User: The target is an EF-hand domain-containing protein from Mesangiospermae.

Target sequence: MMEKVSQYVRVFNHFDENGDGRISASELRQCVEAIGGKVSWAEAEALVEVLDSDNDGLVGLDDFVRFVEEGEEEEKVKELKEAFKMYEMEGCGCITAKSLKRMLGRLGECKSIDECETMIARFDLNGDGVLSFDEFRVMML

Starting minibinder: QPEIKYLKEIIKTSKNGKKGKRIKITAIIILVMAKVFRSEDKDPGEKLYFLFLLQYLLVRLKNQQ

Reply: All structures and effects described here are computational predictions, and none has been confirmed by experiment.

User: What does Pro2→Glu do to the binder?

Reply: Predicted affinity is lower. Pro2, in the binder's first helix, only grazes the target's Arg106, and glutamate finds no lasting partner. Binder Leu48 also loses touch with target Met139, but these small shifts don't clearly explain the drop. The starting sequence remains the working design.

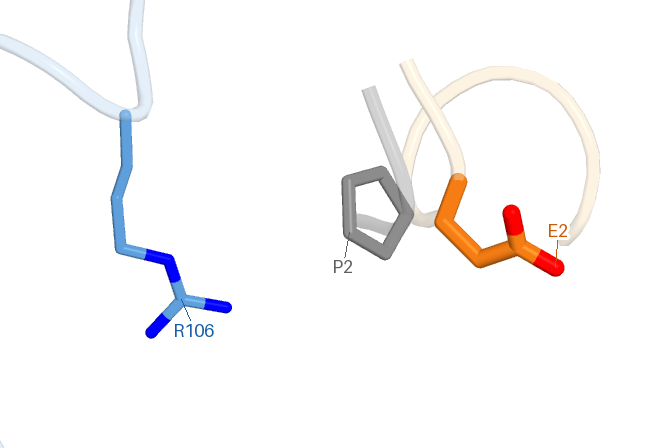
Pro2→Glu near target Arg106, with the old side chain gray, the new one orange and target residues blue. The close-ups each come from a single predicted structure, whose polar contacts are dashed; the description keeps to bonds found in a majority of the models.

User: How about Leu31→Tyr + Val36→Gln, in the second helix?

Reply: Predicted affinity is about the same. Tyr31 keeps leucine's contact with target Ile35 and hydrogen-bonds to the backbone of Ala34. Gln36 stays against target His14, reaches Val11 and bonds to the backbone of Arg10. Lost salt bridges to target Arg106 and Glu43 may offset these gains. Neither mutation is kept.

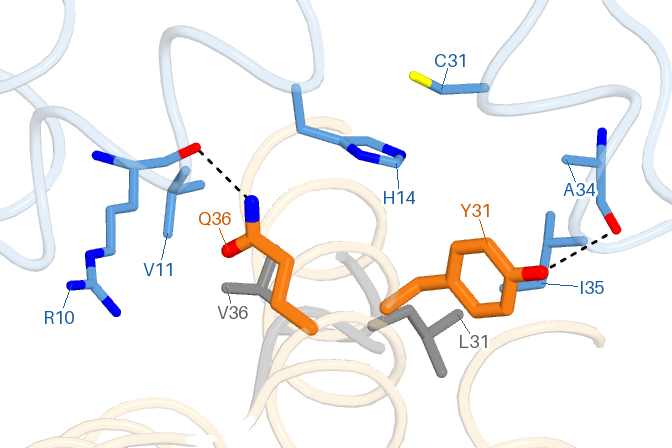
Leu31→Tyr + Val36→Gln beside target Arg10, Val11, His14, Ala34 and Ile35.

User: And Tyr49→Met, in the third helix?

Reply: This is predicted to strengthen binding. Methionine retains tyrosine's contacts with target Lys4, Gln7 and Met139, while trading Met2 and Met140 for Glu3 and Phe123. Nearby, binder Leu53 now meets target Lys4 and Gln7, and binder Tyr56 meets Met140. A slimmer, flexible side chain probably lets this stretch of helix settle more snugly. The mutant becomes the working design.

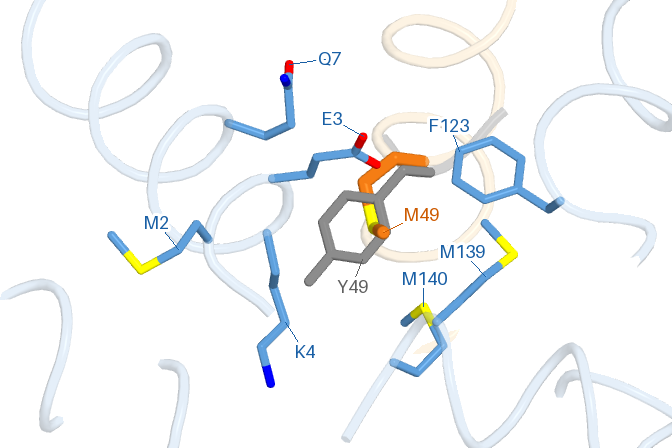
Tyr49→Met among target Met2, Glu3, Lys4, Gln7, Phe123, Met139 and Met140.

User: What happens with Ile28→Phe + Leu31→Tyr?

Reply: The pair is predicted to weaken binding and is dropped. Binder Ile28 sits against target Phe15 and Val32, and phenylalanine adds Leu28 and Cys31. Tyr31 still touches target Ile35, but binder Val32 no longer does. The ring at 28 may crowd this hydrophobic patch, though its effect isn't separated from the tyrosine's.

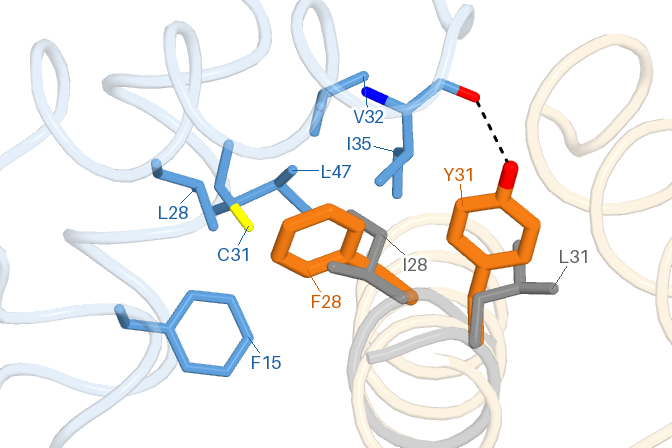
Ile28→Phe + Leu31→Tyr with target Phe15, Leu28, Cys31, Val32 and Ile35.

User: What about Leu51→His + Leu57→His?

Reply: Predicted affinity is higher, and both join the working design. In the third helix, His51 preserves leucine's contacts with target Tyr87 and Leu104, adds Met103 and hydrogen-bonds to Tyr87. Leu57 only brushed target Val68, whereas His57 rests against it and hydrogen-bonds to Tyr8. Binder Arg60 also gains a salt bridge to target Glu79. Histidine plausibly suits both sites by offering a flat ring and a polar partner for tyrosine, but either mutation could carry the gain.

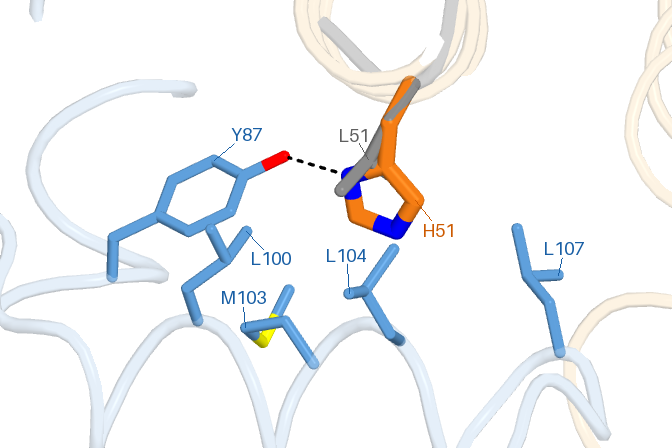
Leu51→His with target Tyr87, Leu100, Met103, Leu104 and Leu107.

User: Does Val36→Ile change anything?

Reply: Predicted affinity hardly moves. Valine touches target His14, and the larger isoleucine also reaches Arg10 and Val11, while contacts elsewhere come and go. The extra reach brings no evident benefit, so valine stays.

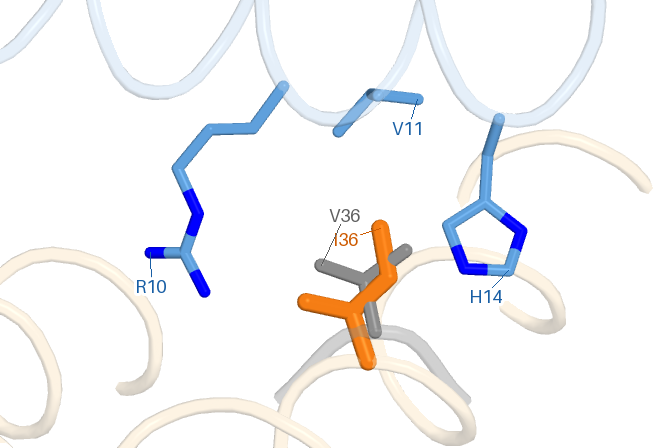
Val36→Ile beside target Arg10, Val11 and His14.

User: And Lys21→Leu?

Reply: Binding is predicted to be much as before. In the second helix, Lys21 lies against target Ala46 and Val50, and leucine adds Leu47. Lysine's long hydrocarbon stem may already serve this nonpolar surface well enough. The mutation is set aside.

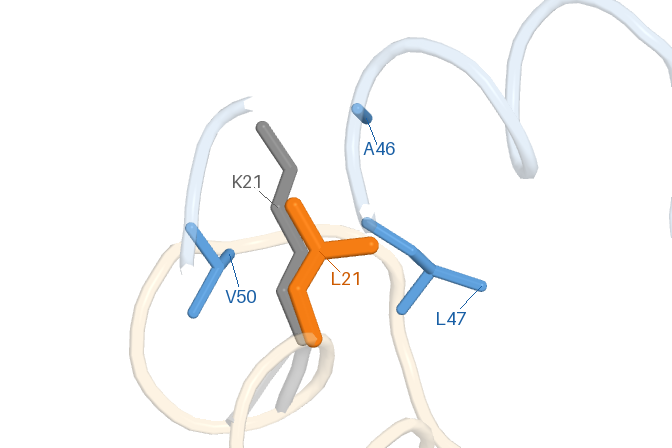
Lys21→Leu against target Ala46, Leu47 and Val50.

User: What comes of Ile11→Trp + Ile28→Met?

Reply: Predicted affinity is lower, so neither is retained. Ile11, in the first helix, scarcely reaches target Lys38. Tryptophan bonds to that residue's backbone and spreads over Val32, Val39 and Leu47, while binder Lys24 loses Leu47. Met28 keeps target Phe15 and Val32 and adds Leu28. The bulky tryptophan may displace its neighbors, or methionine may fit less firmly than branched isoleucine.

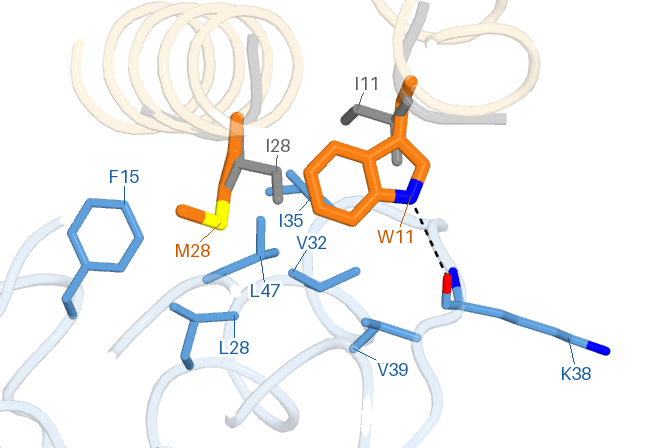
Ile11→Trp + Ile28→Met among target Phe15, Leu28, Val32, Lys38, Val39 and Leu47.

User: How does Lys42→Met + Phe50→Met fare?

Reply: Together they are predicted to strengthen binding. Lys42, in the loop before the third helix, puts a positive charge beside the target's positive Arg10. Methionine keeps the contact without that charge. Met50 touches target Gln7 and Val11, as phenylalanine did, and also reaches Arg10. Relieved repulsion and a more adaptable side chain could each contribute, and both mutations enter the working design.

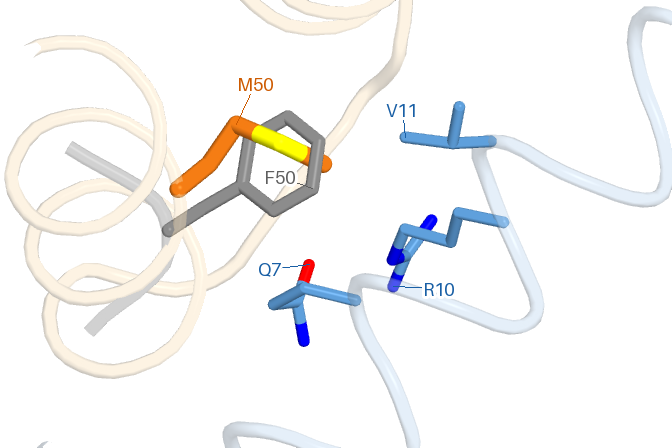
Phe50→Met next to target Gln7, Arg10 and Val11.

User: What about Asp41→Lys + Gln55→Met?

Reply: There is no clear change in predicted affinity. Loop position 41 only skims target Arg10 with either charge, which may be why the reversal matters little. In the third helix, Met55 meets target Tyr87 and Met103 just as glutamine does. The working design stays as it is.

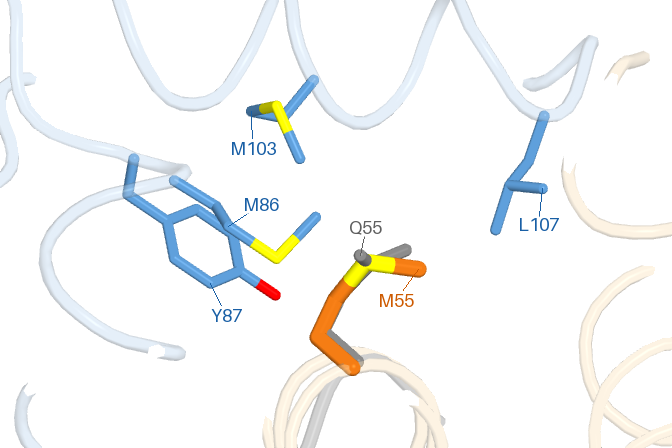
Gln55→Met near target Met86, Tyr87, Met103 and Leu107.

User: And Lys47→Arg?

Reply: Predicted affinity stays level. Lys47, early in the third helix, lies along target Glu109, Lys111 and Met119. Arginine keeps only the Met119 contact and brings its charge near Lys111. That looks unfavorable but carries no apparent cost. Lysine remains.

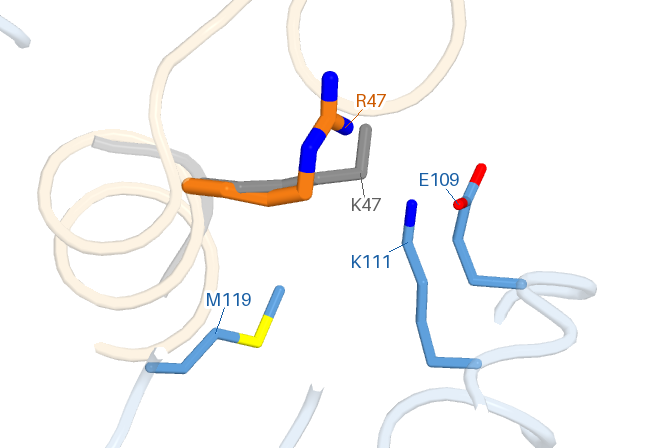
Lys47→Arg near target Glu109, Lys111 and Met119.

User: What does Ile25→Arg + Ile28→Met do?

Reply: It is predicted to weaken binding. Binder Ile25 nestles among target Leu28, Leu47, Leu51 and Phe67. Arginine loses Leu28 and brings a charge into these oily surroundings. Met28 shifts from target Phe15 toward Leu28, Val39 and Leu47, and binder Lys21 loses its hold on the target. The charge is a plausible cause, but Met28 was also in an earlier mutant with lower predicted affinity. Both isoleucines stay.

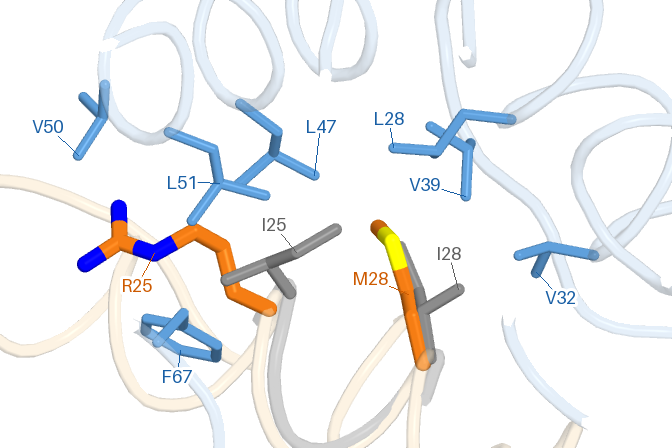
Ile25→Arg + Ile28→Met among target Leu28, Val32, Val39, Leu47, Leu51 and Phe67.

User: How about Val36→Ile + Gln64→Arg?

Reply: Predicted affinity is essentially unchanged. Ile36 adds target Val11 to valine's contacts with Arg10 and His14. Near the binder's end, Gln64 has no stable partner, while arginine forms a salt bridge with target Glu70. Such a peripheral pairing may be worth little in competition with water. Neither is carried forward.

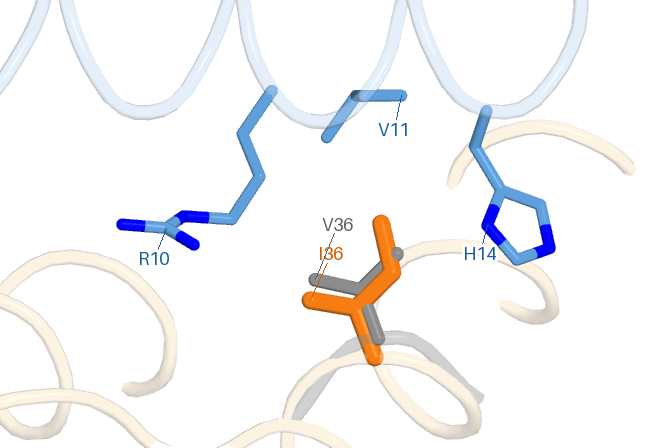
Val36→Ile with target Arg10, Val11 and His14.

User: And Ile11→Val + Phe37→Trp?

Reply: The prediction shows little difference, and the pair is left out. Position 11 stays at the fringe, with valine just grazing target Val32. In the second helix, Trp37 keeps phenylalanine's contacts with target Leu104 and Glu109 and adds Leu107, while binder Met33 loses target Val11. The larger ring seems to fit without any advantage.

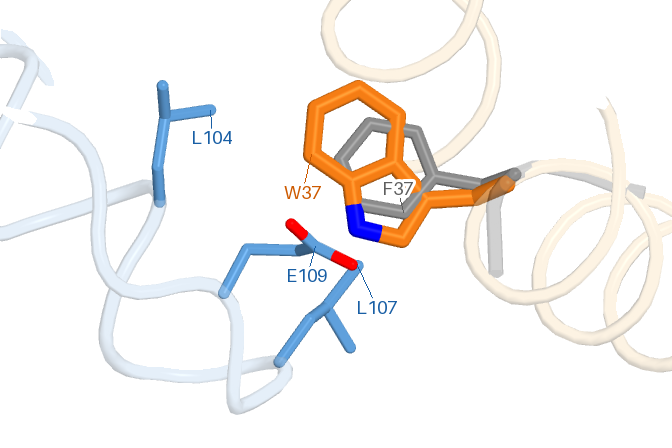
Phe37→Trp beside target Leu104, Leu107 and Glu109.

User: What follows from Ile25→Phe + Arg60→Lys?

Reply: Predicted affinity is similar. Phe25 touches the same target residues as isoleucine, suggesting that this hydrophobic site accepts a ring. In the third helix, Lys60 preserves the salt bridge to target Glu79 and the bond to Glu70's backbone, but loses the bond to Val68's. Both substitutes conserve the basic chemistry, and neither is adopted.

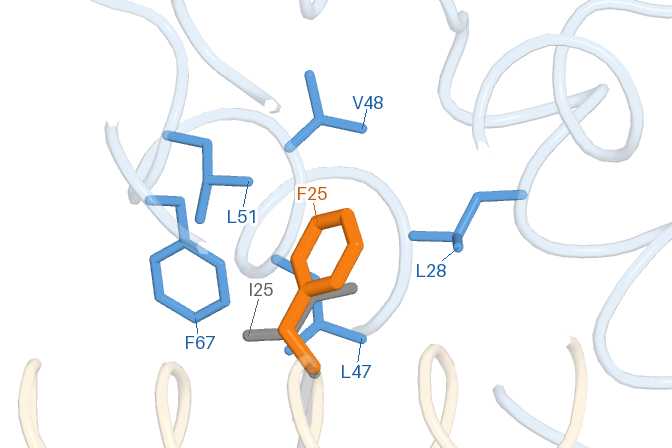
Ile25→Phe among target Leu28, Leu47, Val48, Leu51 and Phe67.

User: What about Lys8→Ile + Phe37→Tyr?

Reply: Binding is predicted to stay about the same. Position 8, in the first helix, has only fleeting contact near target Ile35 either way. Tyr37 hydrogen-bonds to target Glu109 but leaves Leu104, and binder Lys47 loses its target contacts. These gains and losses may cancel, and the working design is unaltered.

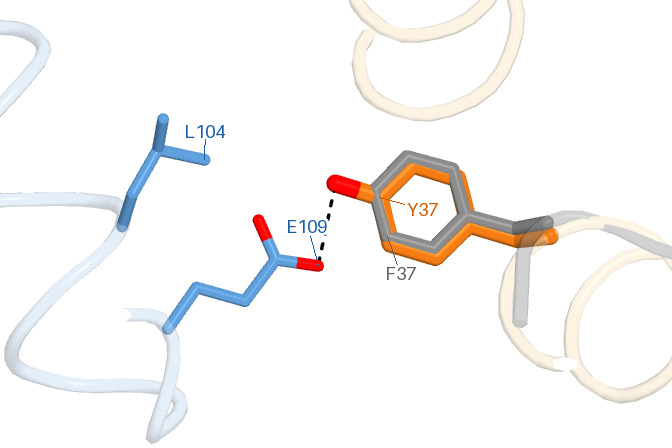
Phe37→Tyr with target Leu104 and Glu109.

User: And Ile28→Lys + Leu48→Glu?

Reply: Predicted affinity is much lower. Lys28 gives up target Phe15, turning toward Leu47 and a salt bridge with Glu43. In the third helix, Leu48 sits among target Leu100, Met119 and Phe123, and glutamate loses Leu100. Both mutations put charges into hydrophobic sites, where shedding water is probably too costly for a salt bridge to repay. Their shares can't be separated, and both are discarded.

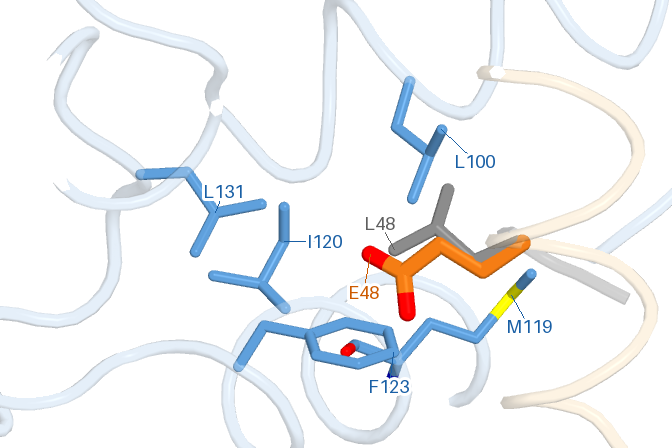
Leu48→Glu among target Leu100, Met119, Ile120, Phe123 and Leu131.

User: What does Lys8→Leu do?

Reply: It leaves predicted affinity roughly where it was. Lysine hardly reaches target Ile35, while leucine leans against Gly36. Glycine offers little surface to bury, which may explain the indifference. Lys8 stays.

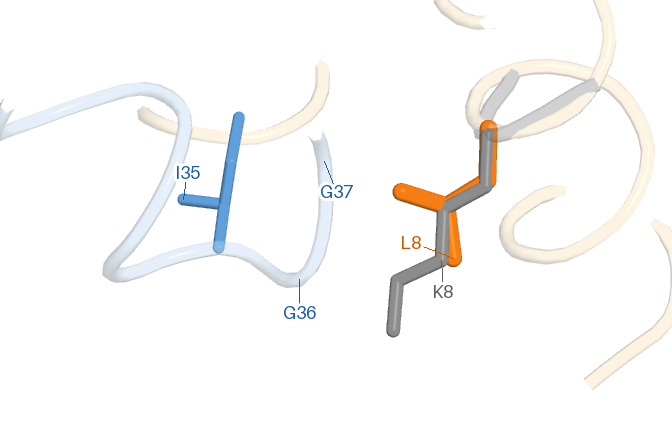
Lys8→Leu near target Ile35, Gly36 and Gly37.

User: Which design comes out best, and what does this target want?

Reply: The best is the working design with Lys42→Met + Tyr49→Met + Phe50→Met + Leu51→His + Leu57→His. Its predicted affinity is much higher than the starting design's, and its interface is modelled with confidence.

Final sequence: QPEIKYLKEIIKTSKNGKKGKRIKITAIIILVMAKVFRSEDMDPGEKLMMHFLLQYHLVRLKNQQ

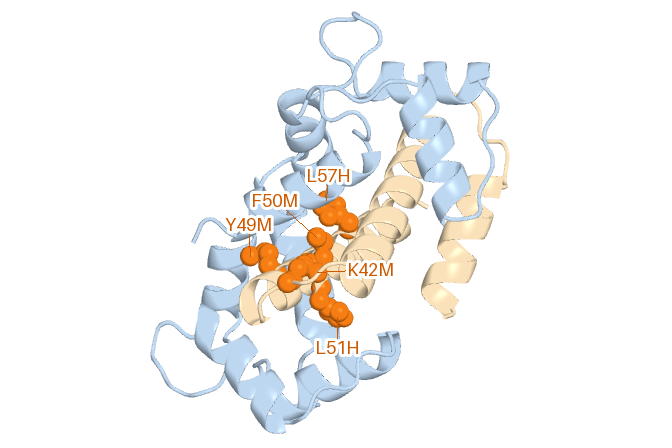
The final complex, with the target pale blue, the binder pale orange and side chains that differ from the start shown as orange spheres.

The binder's second and third helices carry the interface. The predictions favor hydrophobic side chains at binder 25 and 28, facing the target patch around Phe15, Val32, Leu47 and Phe67. Position 25 tolerates phenylalanine, whereas every mutant replacing Ile28 has lower predicted affinity, though always alongside another mutation. Leu48 suits the pocket by target Leu100 and Phe123. Binder Phe52, never varied, lies among target Tyr87, Ile95 and Phe136.

They also favor flexible methionine at binder 49 and, as a pair, at 42 and 50 beside target Arg10. The histidine pair at 51 and 57 supplies hydrogen bonds to target Tyr87 and Tyr8, and a positive side chain at 60 pairs with target Glu79.

The predictions argue against charges at the hydrophobic positions 25, 28 and 48, and against glutamate at 2. Added bulk or polar contacts at 8, 21, 36, 37 and 64 bring no predicted gain.